User: The target is a glyoxalase/bleomycin resistance protein/dioxygenase from Gammaproteobacteria.

Target sequence: MPAKGIHHIGLTVNNWAVSAPFYKTLAAALGASPFIENEGAPHRRENGNVIIFAGPDFMFSVWEAFEENKSNQFKDYNVGLHHFAFNAVSREAVNELYEQMKAIGAEIVDAPQEYDYVPGYYAVFFRDPDGLRIEYAYVPG

Starting nanobody, numbered sequentially along the chain: QVQLQESGGGLVQAGGSLRLSCAVSGITSKIYVNYWYRQAPGKQRELVAIINGVDFPYYADSAKGRFTISRDNTKNTVYLQMDNLKPEDTAVYYCNAFFLATDYWGQGTQVTVSS

The predicted pose of the binder on its target:
Amino acid sequence: MPAKGIHHIGLTVNNWAVSAPFYKTLAAALGASPFIENEGAPHRRENGNVIIFAGPDFMFSVWEAFEENKSNQFKDYNVGLHHFAFNAVSREAVNELYEQMKAIGAEIVDAPQEYDYVPGYYAVFFRDPDGLRIEYAYVPG
Amino acid sequence: QVQLQESGGGLVQAGGSLRLSCAVSGITSKIYVNYWYRQAPGKQRELVAIINGVDFPYYADSAKGRFTISRDNTKNTVYLQMDNLKPEDTAVYYCNAFFLATDYWGQGTQVTVSS
């Protein structure tokens, strides 16, 4: 039987003071809400900083890195996560997220534009504070 | 420049209703998140309800079925309708707006539910 899709993605972030507001801004634009914030993730970190975001059809979470691991940084084409993408409901949603990411000083990799994967594929690429590549894509259909 | 002003708190008997309002000024975008929090004496501040950037609500377990969050985007005002109030709902209720990586807080409004 086929999978229904990705249920969630968990991300580890370095500077909580910078990354938490970034991801809360991203989540707000995606229509996701923080339903667990700093509750203490009992399975990994009793006192650790964590936010779990729940959207209509997806979830994602951000977890503060252990202090001894904070020298690690994302680099393009390192083994691991290359990028990930959220589904946008419209081209307007892609443009709105782009403007909000600019307003908070996020690095823009590609401004909103069409891509040749399928007709009308419209996406923006940007980075989180650790350099992780994130895409917001509208696929007509 | 962003300011939040709560109103609608007061004294009410158990089983009663109150509607809290939070007027938000200084935000021109509709894409921001509003929270209601409360803090009872001697307790930590706790989440009550969220209305996100697409007006979808979320409720803490203590609020489900009794409280309704809503937002009037033409008045930039968020509401918390509280029905079937109980003495344990007694707290200072705080409005929050989160916009562009920044939290903005109101001063709080007291709700007191008598038995």
């Amino acid at each position: 039987m086929p999978a229904k899709g990705i249920h969630h993605i968990g991300l580890t972030v370095n500077n909580w003071a910078v990354s938490a507001p970034f991801y809360k801004t991203l989540a707000a634009a995606l229509g996701a809400s923080p339903f667990i914030e700093n509750e203490g993730a009992p399975h990994r970190r009793e006192n650790g900083n964590v936010i779990i975001f729940a959207g209509p059809d997806f979830m994602f979470s951000v977890w503060e890195a252990f202090e001894e691991n904070k020298s690690n940084q994302f680099k393009d084409y390192n083994v691991g996560l290359h990028h990930f993408a959220f589904n946008a409901v419209s081209r307007e949603a892609v443009n709105e997220l782009y403007e909000q990411m600019k307003a908070i000083g996020a690095e823009i990799v590609d401004a909103p534009q069409e891509y040749d994967y399928v007709p009308g594929y419209y996406a923006v690429f940007f980075r989180d504070p650790d350099g992780l590549r994130i895409e917001y894509a509208y696929v007509p259909g | 420049q962003v300011q939040l002003q709560e109103s609608g708190g007061g004294l009410v008997q158990a089983g009663g209703s109150l509607r809290l309002s939070c007027a938000v000024s200084g935000i021109t975008s509709k894409i921001y998140v509003n929270y209601w929090y409360r803090q009872a004496p001697g307790k930590q501040r706790e989440l009550v309800a969220i209305i996100n950037g697409v007006d979808f609500p979320y409720y803490a377990d203590s609020a489900k079925g009794r409280f309704t969050i809503s937002r009037d985007n033409t008045k930039n005002t968020v509401y918390l309708q509280m029905d079937n109030l109980k003495p344990e709902d007694t707290a200072v209720y705080y409005c929050n707006a989160f916009f562009l990586a920044t939290d903005y807080w109101g001063q709080g409004t007291q709700v007191t539910v008598s038995s």

Reply: All structures and outcomes here come from computation, and none from laboratory measurement.

User: What happens when the binder takes Ile50Val and Asn52Pro together in CDR2?

Reply: Predicted binding is greatly reduced. In the starting design, Ile50 rests against the target's Pro34, while Asn52 hydrogen-bonds to the target's Ser33 and the backbone of Gly31. Valine is shorter, and proline has no polar side chain to make those bonds. The candidate cannot be placed reliably on the target, and this pairing alone does not show which substitution is responsible.

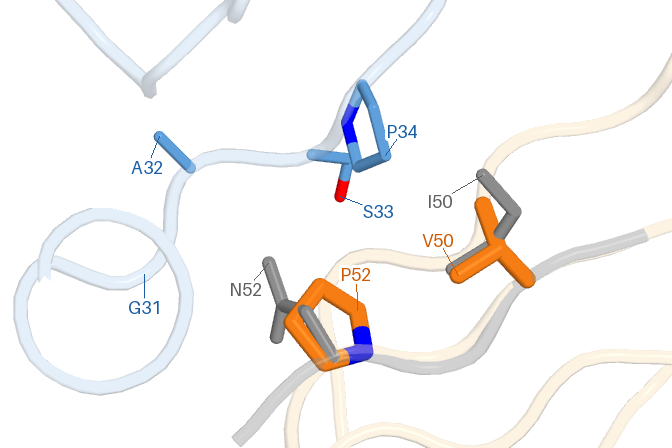
Ile50Val and Asn52Pro overlaid on the earlier pose near target Gly31, Ser33 and Pro34, with old side chains gray, new ones orange and target residues blue. Throughout, dashed lines are the polar contacts of just the one model drawn; only those that persist from model to model count as bonds in the text.

User: What about Asn52Ile?

Reply: This candidate is expected to be a much weaker binder, with no dependable bound structure. Isoleucine is close to asparagine in size but lacks its amide, which suggests that the target's Gly31 and Ser33 need a hydrogen-bonding partner here.

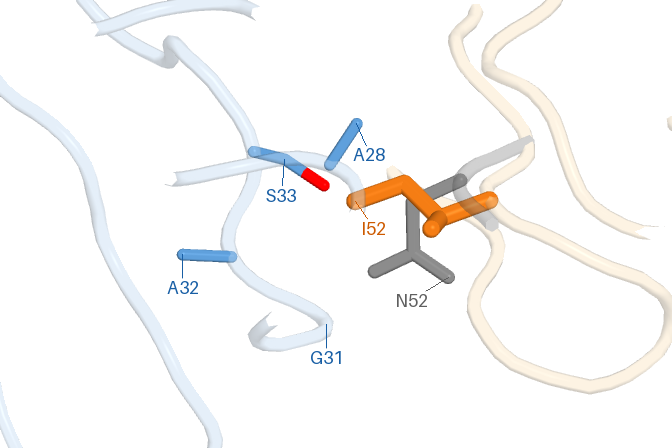
Asn52Ile overlaid on the earlier pose beside target Gly31, Ala32 and Ser33.

User: And Phe98Ser, in CDR3?

Reply: Predicted binding falls sharply. The binder's Phe98 lies against Pro21, Lys24 and Thr25 on a target helix. No trustworthy arrangement emerges with serine, which is probably too small to cover the nonpolar parts of those residues.

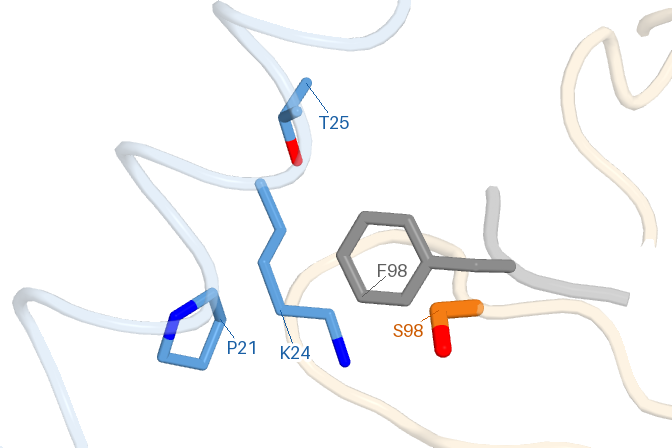
Phe98Ser overlaid on the earlier pose beside target Pro21, Lys24 and Thr25.

User: How does Asn52Pro do alone?

Reply: It is expected to be a far weaker binder, again without a reliable placement. Proline at 52 is therefore damaging even with Ile50 intact. Like isoleucine, it cannot reproduce asparagine's bonds to the target's Gly31 and Ser33, and it may also strain CDR2.

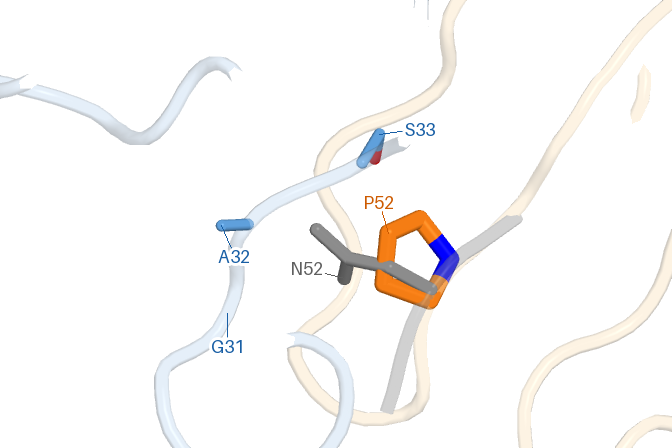
Asn52Pro overlaid on the earlier pose next to target Gly31, Ala32 and Ser33.

User: What does Leu100Ile do in CDR3?

Reply: It greatly reduces predicted binding. The binder's Leu100 nestles against Gln100, Ala103 and Ile104 on another target helix, whereas the isoleucine candidate has no convincing bound position. The two side chains are equally large and both hydrophobic, so shape may be the issue: isoleucine branches closer to the backbone.

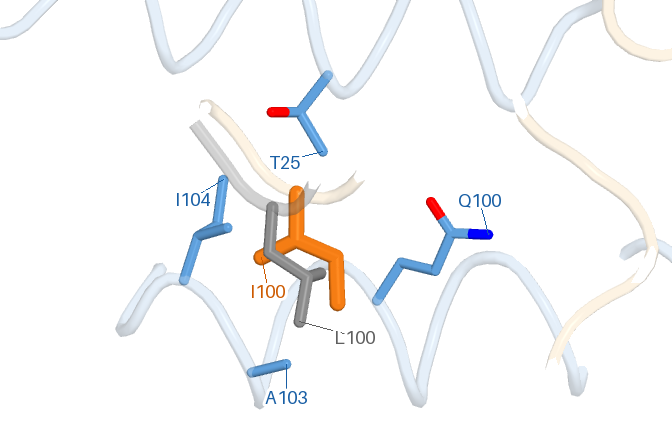
Leu100Ile with target Thr25, Gln100, Ala103 and Ile104.

User: And next door, Ala101Asn?

Reply: Predicted binding is improved, and this becomes the working design. The binder's Ala101 touches the target's Pro21 and makes a backbone hydrogen bond to Thr25. Asparagine keeps both, adds another hydrogen bond to Thr25 and reaches the target's Ile104. Its extra length and polar tip seem to suit a spot where a threonine hydroxyl sits among nonpolar neighbors.

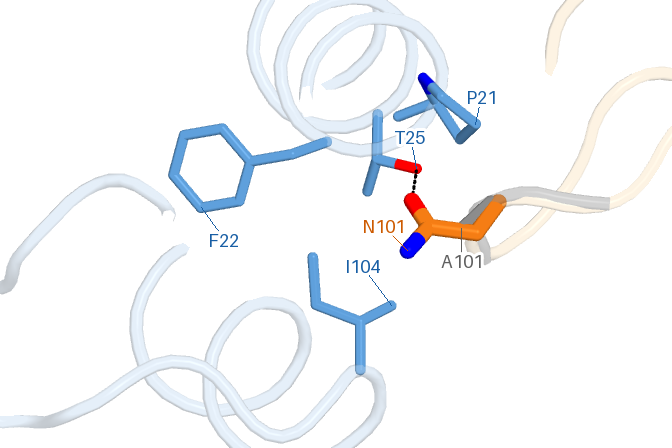
Ala101Asn with target Pro21, Phe22, Thr25 and Ile104.

User: What follows from adding Ser29Gln in CDR1?

Reply: The candidate is expected to be a weaker binder than the working design. Ser29 only grazes the target's Gln100, and glutamine only grazes its Glu96, but the whole binder shifts. Binder Tyr32 gains contact with target Ala29 and a hydrogen bond to Glu96, and binder Gly53 forms a backbone-to-backbone bond with target Gly31.

In exchange, binder Ile31 leaves target Ala29, binder Ile50 leaves target Pro34, and binder Asn52 loses its bond to Gly31. Those losses apparently outweigh the gains, so Ser29 stays.

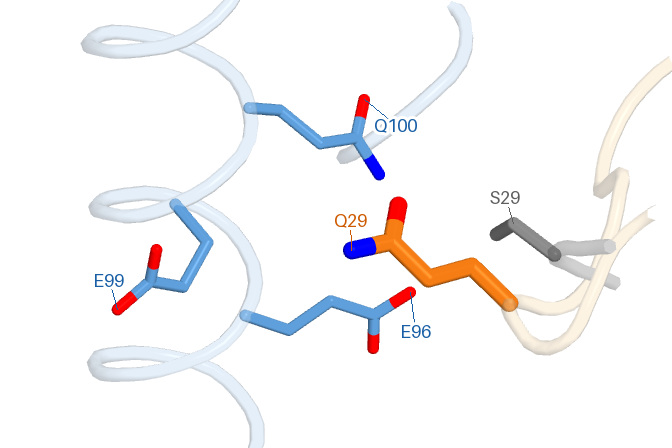
Ser29Gln with target Glu96, Glu99 and Gln100.

User: How about Tyr35Ala, also in CDR1?

Reply: Predicted binding is much reduced. The binder's Tyr35 leans on the target's Pro34, and aromatic rings often pair well with proline. Alanine's methyl group probably cannot fill that space, and the candidate's position on the target becomes uncertain.

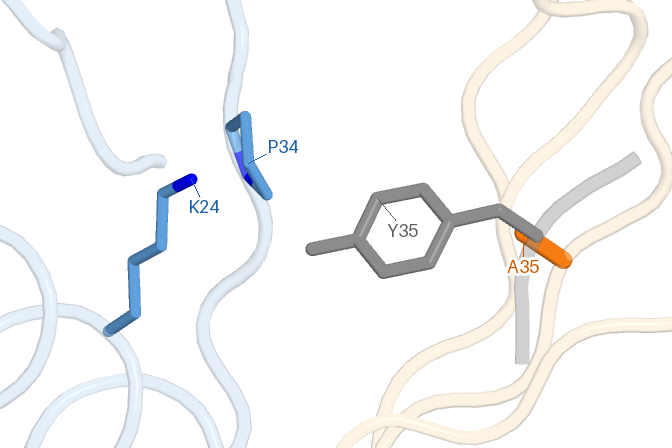
Tyr35Ala with target Lys24 and Pro34.

User: What about Tyr58Ser in CDR2 together with Thr102Lys in CDR3?

Reply: This is expected to be a much stronger binder, and both substitutions enter the working design. Just before the change, the binder's Tyr58 touches the target's Ser33 and Ala54 and hydrogen-bonds to the Ala54 backbone. Ser58 instead meets the target's Phe35 and bonds to the backbone of Ile36. Binder Val33 also gains contact with target Ser33, binder Val54 with target Pro56, and binder Phe56 with target Ala54.

Removing the ring plausibly lets CDR2 settle more closely. Neither threonine nor lysine at 102 makes a lasting target contact, but the pair changes together, so the credit cannot be divided.

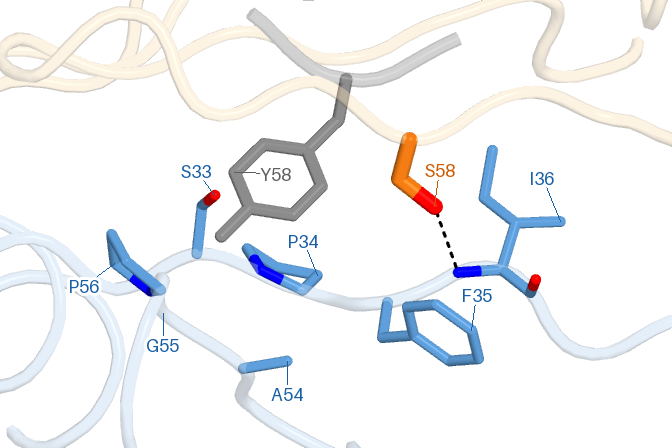
Tyr58Ser with target Ser33, Phe35, Ile36, Ala54 and Pro56.

User: What happens with Tyr59Ala in CDR2 plus Phe98Tyr?

Reply: Predicted binding drops steeply, and neither is kept. The binder's Tyr59 merely brushes the target's Ile36, while Phe98 covers its Pro21, Lys24 and Thr25. The candidate has no reliable bound structure. The added hydroxyl at 98 might fit poorly, or the ring at 59 might support the binder's own fold; the pair does not distinguish these possibilities.

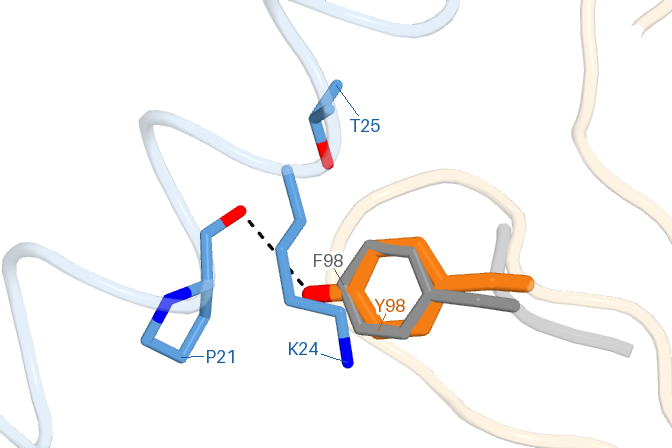
Phe98Tyr with target Pro21, Lys24 and Thr25.

User: And Ser58Phe?

Reply: It is expected to be a far weaker binder. Phenylalanine touches the target's Ser33, Phe35, Ile36 and Ala54 but cannot make serine's hydrogen bond to the Ile36 backbone. Although binder Ile31 picks up target Glu96, the recently gained contacts of binder Val33, Val54 and Phe56 disappear. With tyrosine or phenylalanine at 58 those contacts are absent, suggesting that a bulky ring holds neighboring residues away from the target. Ser58 remains.

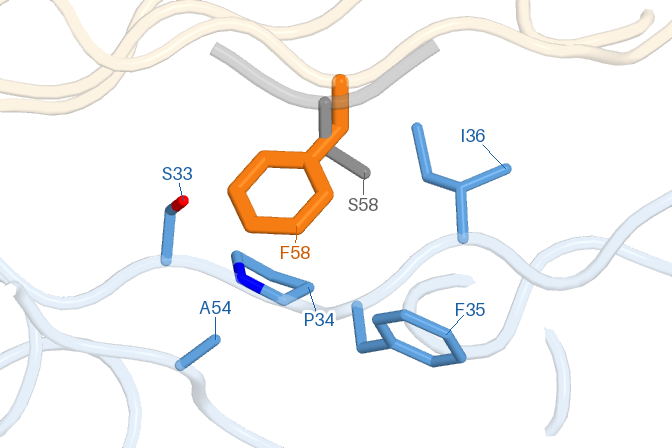
Ser58Phe with target Ser33, Phe35, Ile36 and Ala54.

User: What does Tyr35Glu give?

Reply: A large reduction in predicted binding, with no credible placement on the target. Glutamate replaces the ring beside the target's Pro34 with a flexible, charged side chain. Together with the alanine result, this suggests a need for broad nonpolar surface there.

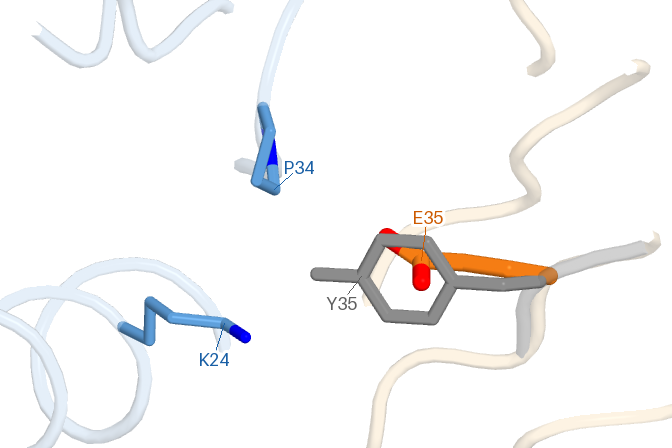
Tyr35Glu overlaid on the earlier pose near target Lys24 and Pro34.

User: How does Phe98Trp compare?

Reply: Predicted binding is essentially unchanged. Tryptophan still lies against the target's Pro21 and Lys24, and it trades phenylalanine's close contact with Thr25 for a hydrogen bond to that residue. The site seems to accept a larger aromatic group without rewarding it, so the working design keeps Phe98.

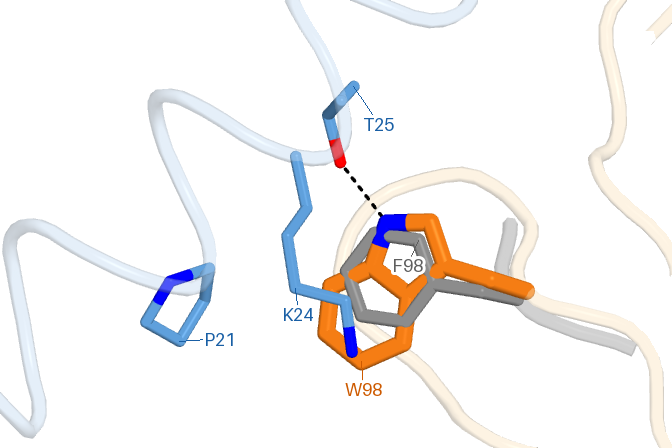
Phe98Trp with target Pro21, Lys24 and Thr25.

User: And Tyr59Ser combined with Phe98Ile?

Reply: The candidate is expected to be a much weaker binder, and its bound arrangement is unresolved. It gives up both the ring that skims the target's Ile36 and the one covering its Pro21, Lys24 and Thr25. Isoleucine may be a poor replacement for a flat aromatic face, but the change at 59 could equally be responsible.

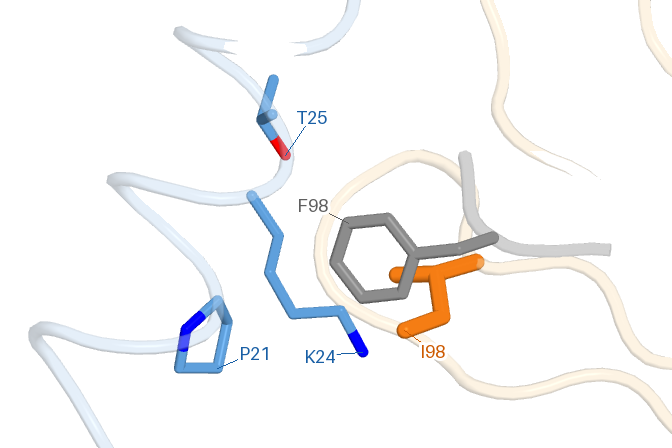
Phe98Ile overlaid on the earlier pose beside target Pro21, Lys24 and Thr25.

User: What is the effect of Ile31Ser in CDR1?

Reply: It improves predicted binding and joins the working design. At this stage the binder's Ile31 presses against the target's Ala29 and Gln100, while serine only lightly touches Ala28, Ala29, Glu96 and Gln100. The contacts alone do not explain the gain, though a small polar group may sit more comfortably near the target's glutamate and glutamine.

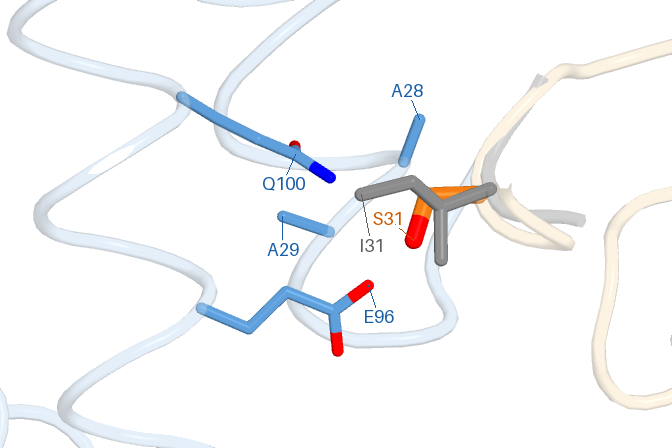
Ile31Ser with target Ala28, Ala29, Glu96 and Gln100.

User: What about Ser31Thr with Tyr59Phe?

Reply: Predicted binding stays about level, so neither is carried forward. Compared with serine's light touches, the binder's Thr31 makes firmer contact with the target's Ala29 and hydrogen-bonds to its Gln100. Phe59 skims the target's Ile36 just as tyrosine does. Both substitutions appear tolerated, although opposing effects could be cancelling.

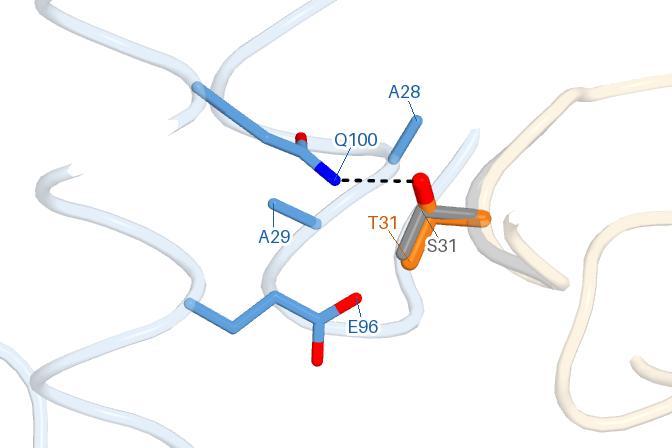
Ser31Thr with target Ala28, Ala29, Glu96 and Gln100.

User: Which design comes out best overall?

Reply: The one carrying Ile31Ser, Tyr58Ser, Ala101Asn and Thr102Lys. It is expected to be a much stronger binder than the starting design, and its interface is predicted with confidence.

Final sequence: QVQLQESGGGLVQAGGSLRLSCAVSGITSKSYVNYWYRQAPGKQRELVAIINGVDFPSYADSAKGRFTISRDNTKNTVYLQMDNLKPEDTAVYYCNAFFLNKDYWGQGTQVTVSS

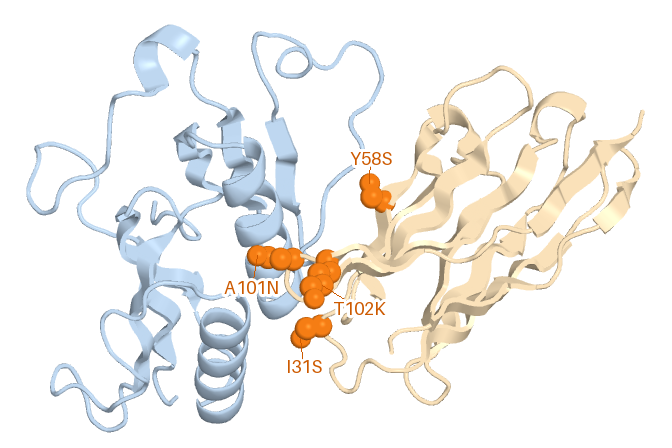
The whole final complex, with the target pale blue, the binder pale orange and side chains that differ from the start as orange spheres.

User: What does this target want from a binder?

Reply: Against the target's helices, the predictions favor a CDR3 with phenylalanine or tryptophan at 98 over Pro21, Lys24 and Thr25, leucine at 100 against Gln100 and Ile104, and asparagine at 101 bonding to Thr25. In nearby CDR1, they favor a small polar residue at 31.

Along the target's loop from Gly31 to Ile36, they favor the binder's Tyr35 against Pro34, Asn52 bonding to Gly31 and Ser33, and a small serine at 58 bonding to the Ile36 backbone. That serine seems to leave room for binder Val54 and Phe56 to reach the target's Ala54 to Pro56 stretch. Binder Val33 and Ile50 add nonpolar contact, as does framework Leu47, while framework Asp61 and Lys64 bond to target Glu39 and Asn38 respectively. None of these supporting positions is tested alone.

The predictions disfavor isoleucine or proline at binder position 52, alanine or glutamate at 35, a bulky ring at 58, serine at 98, isoleucine at 100 and glutamine at 29. Keeping a ring at 59 is the cautious choice, though its removal is only seen alongside changes at 98.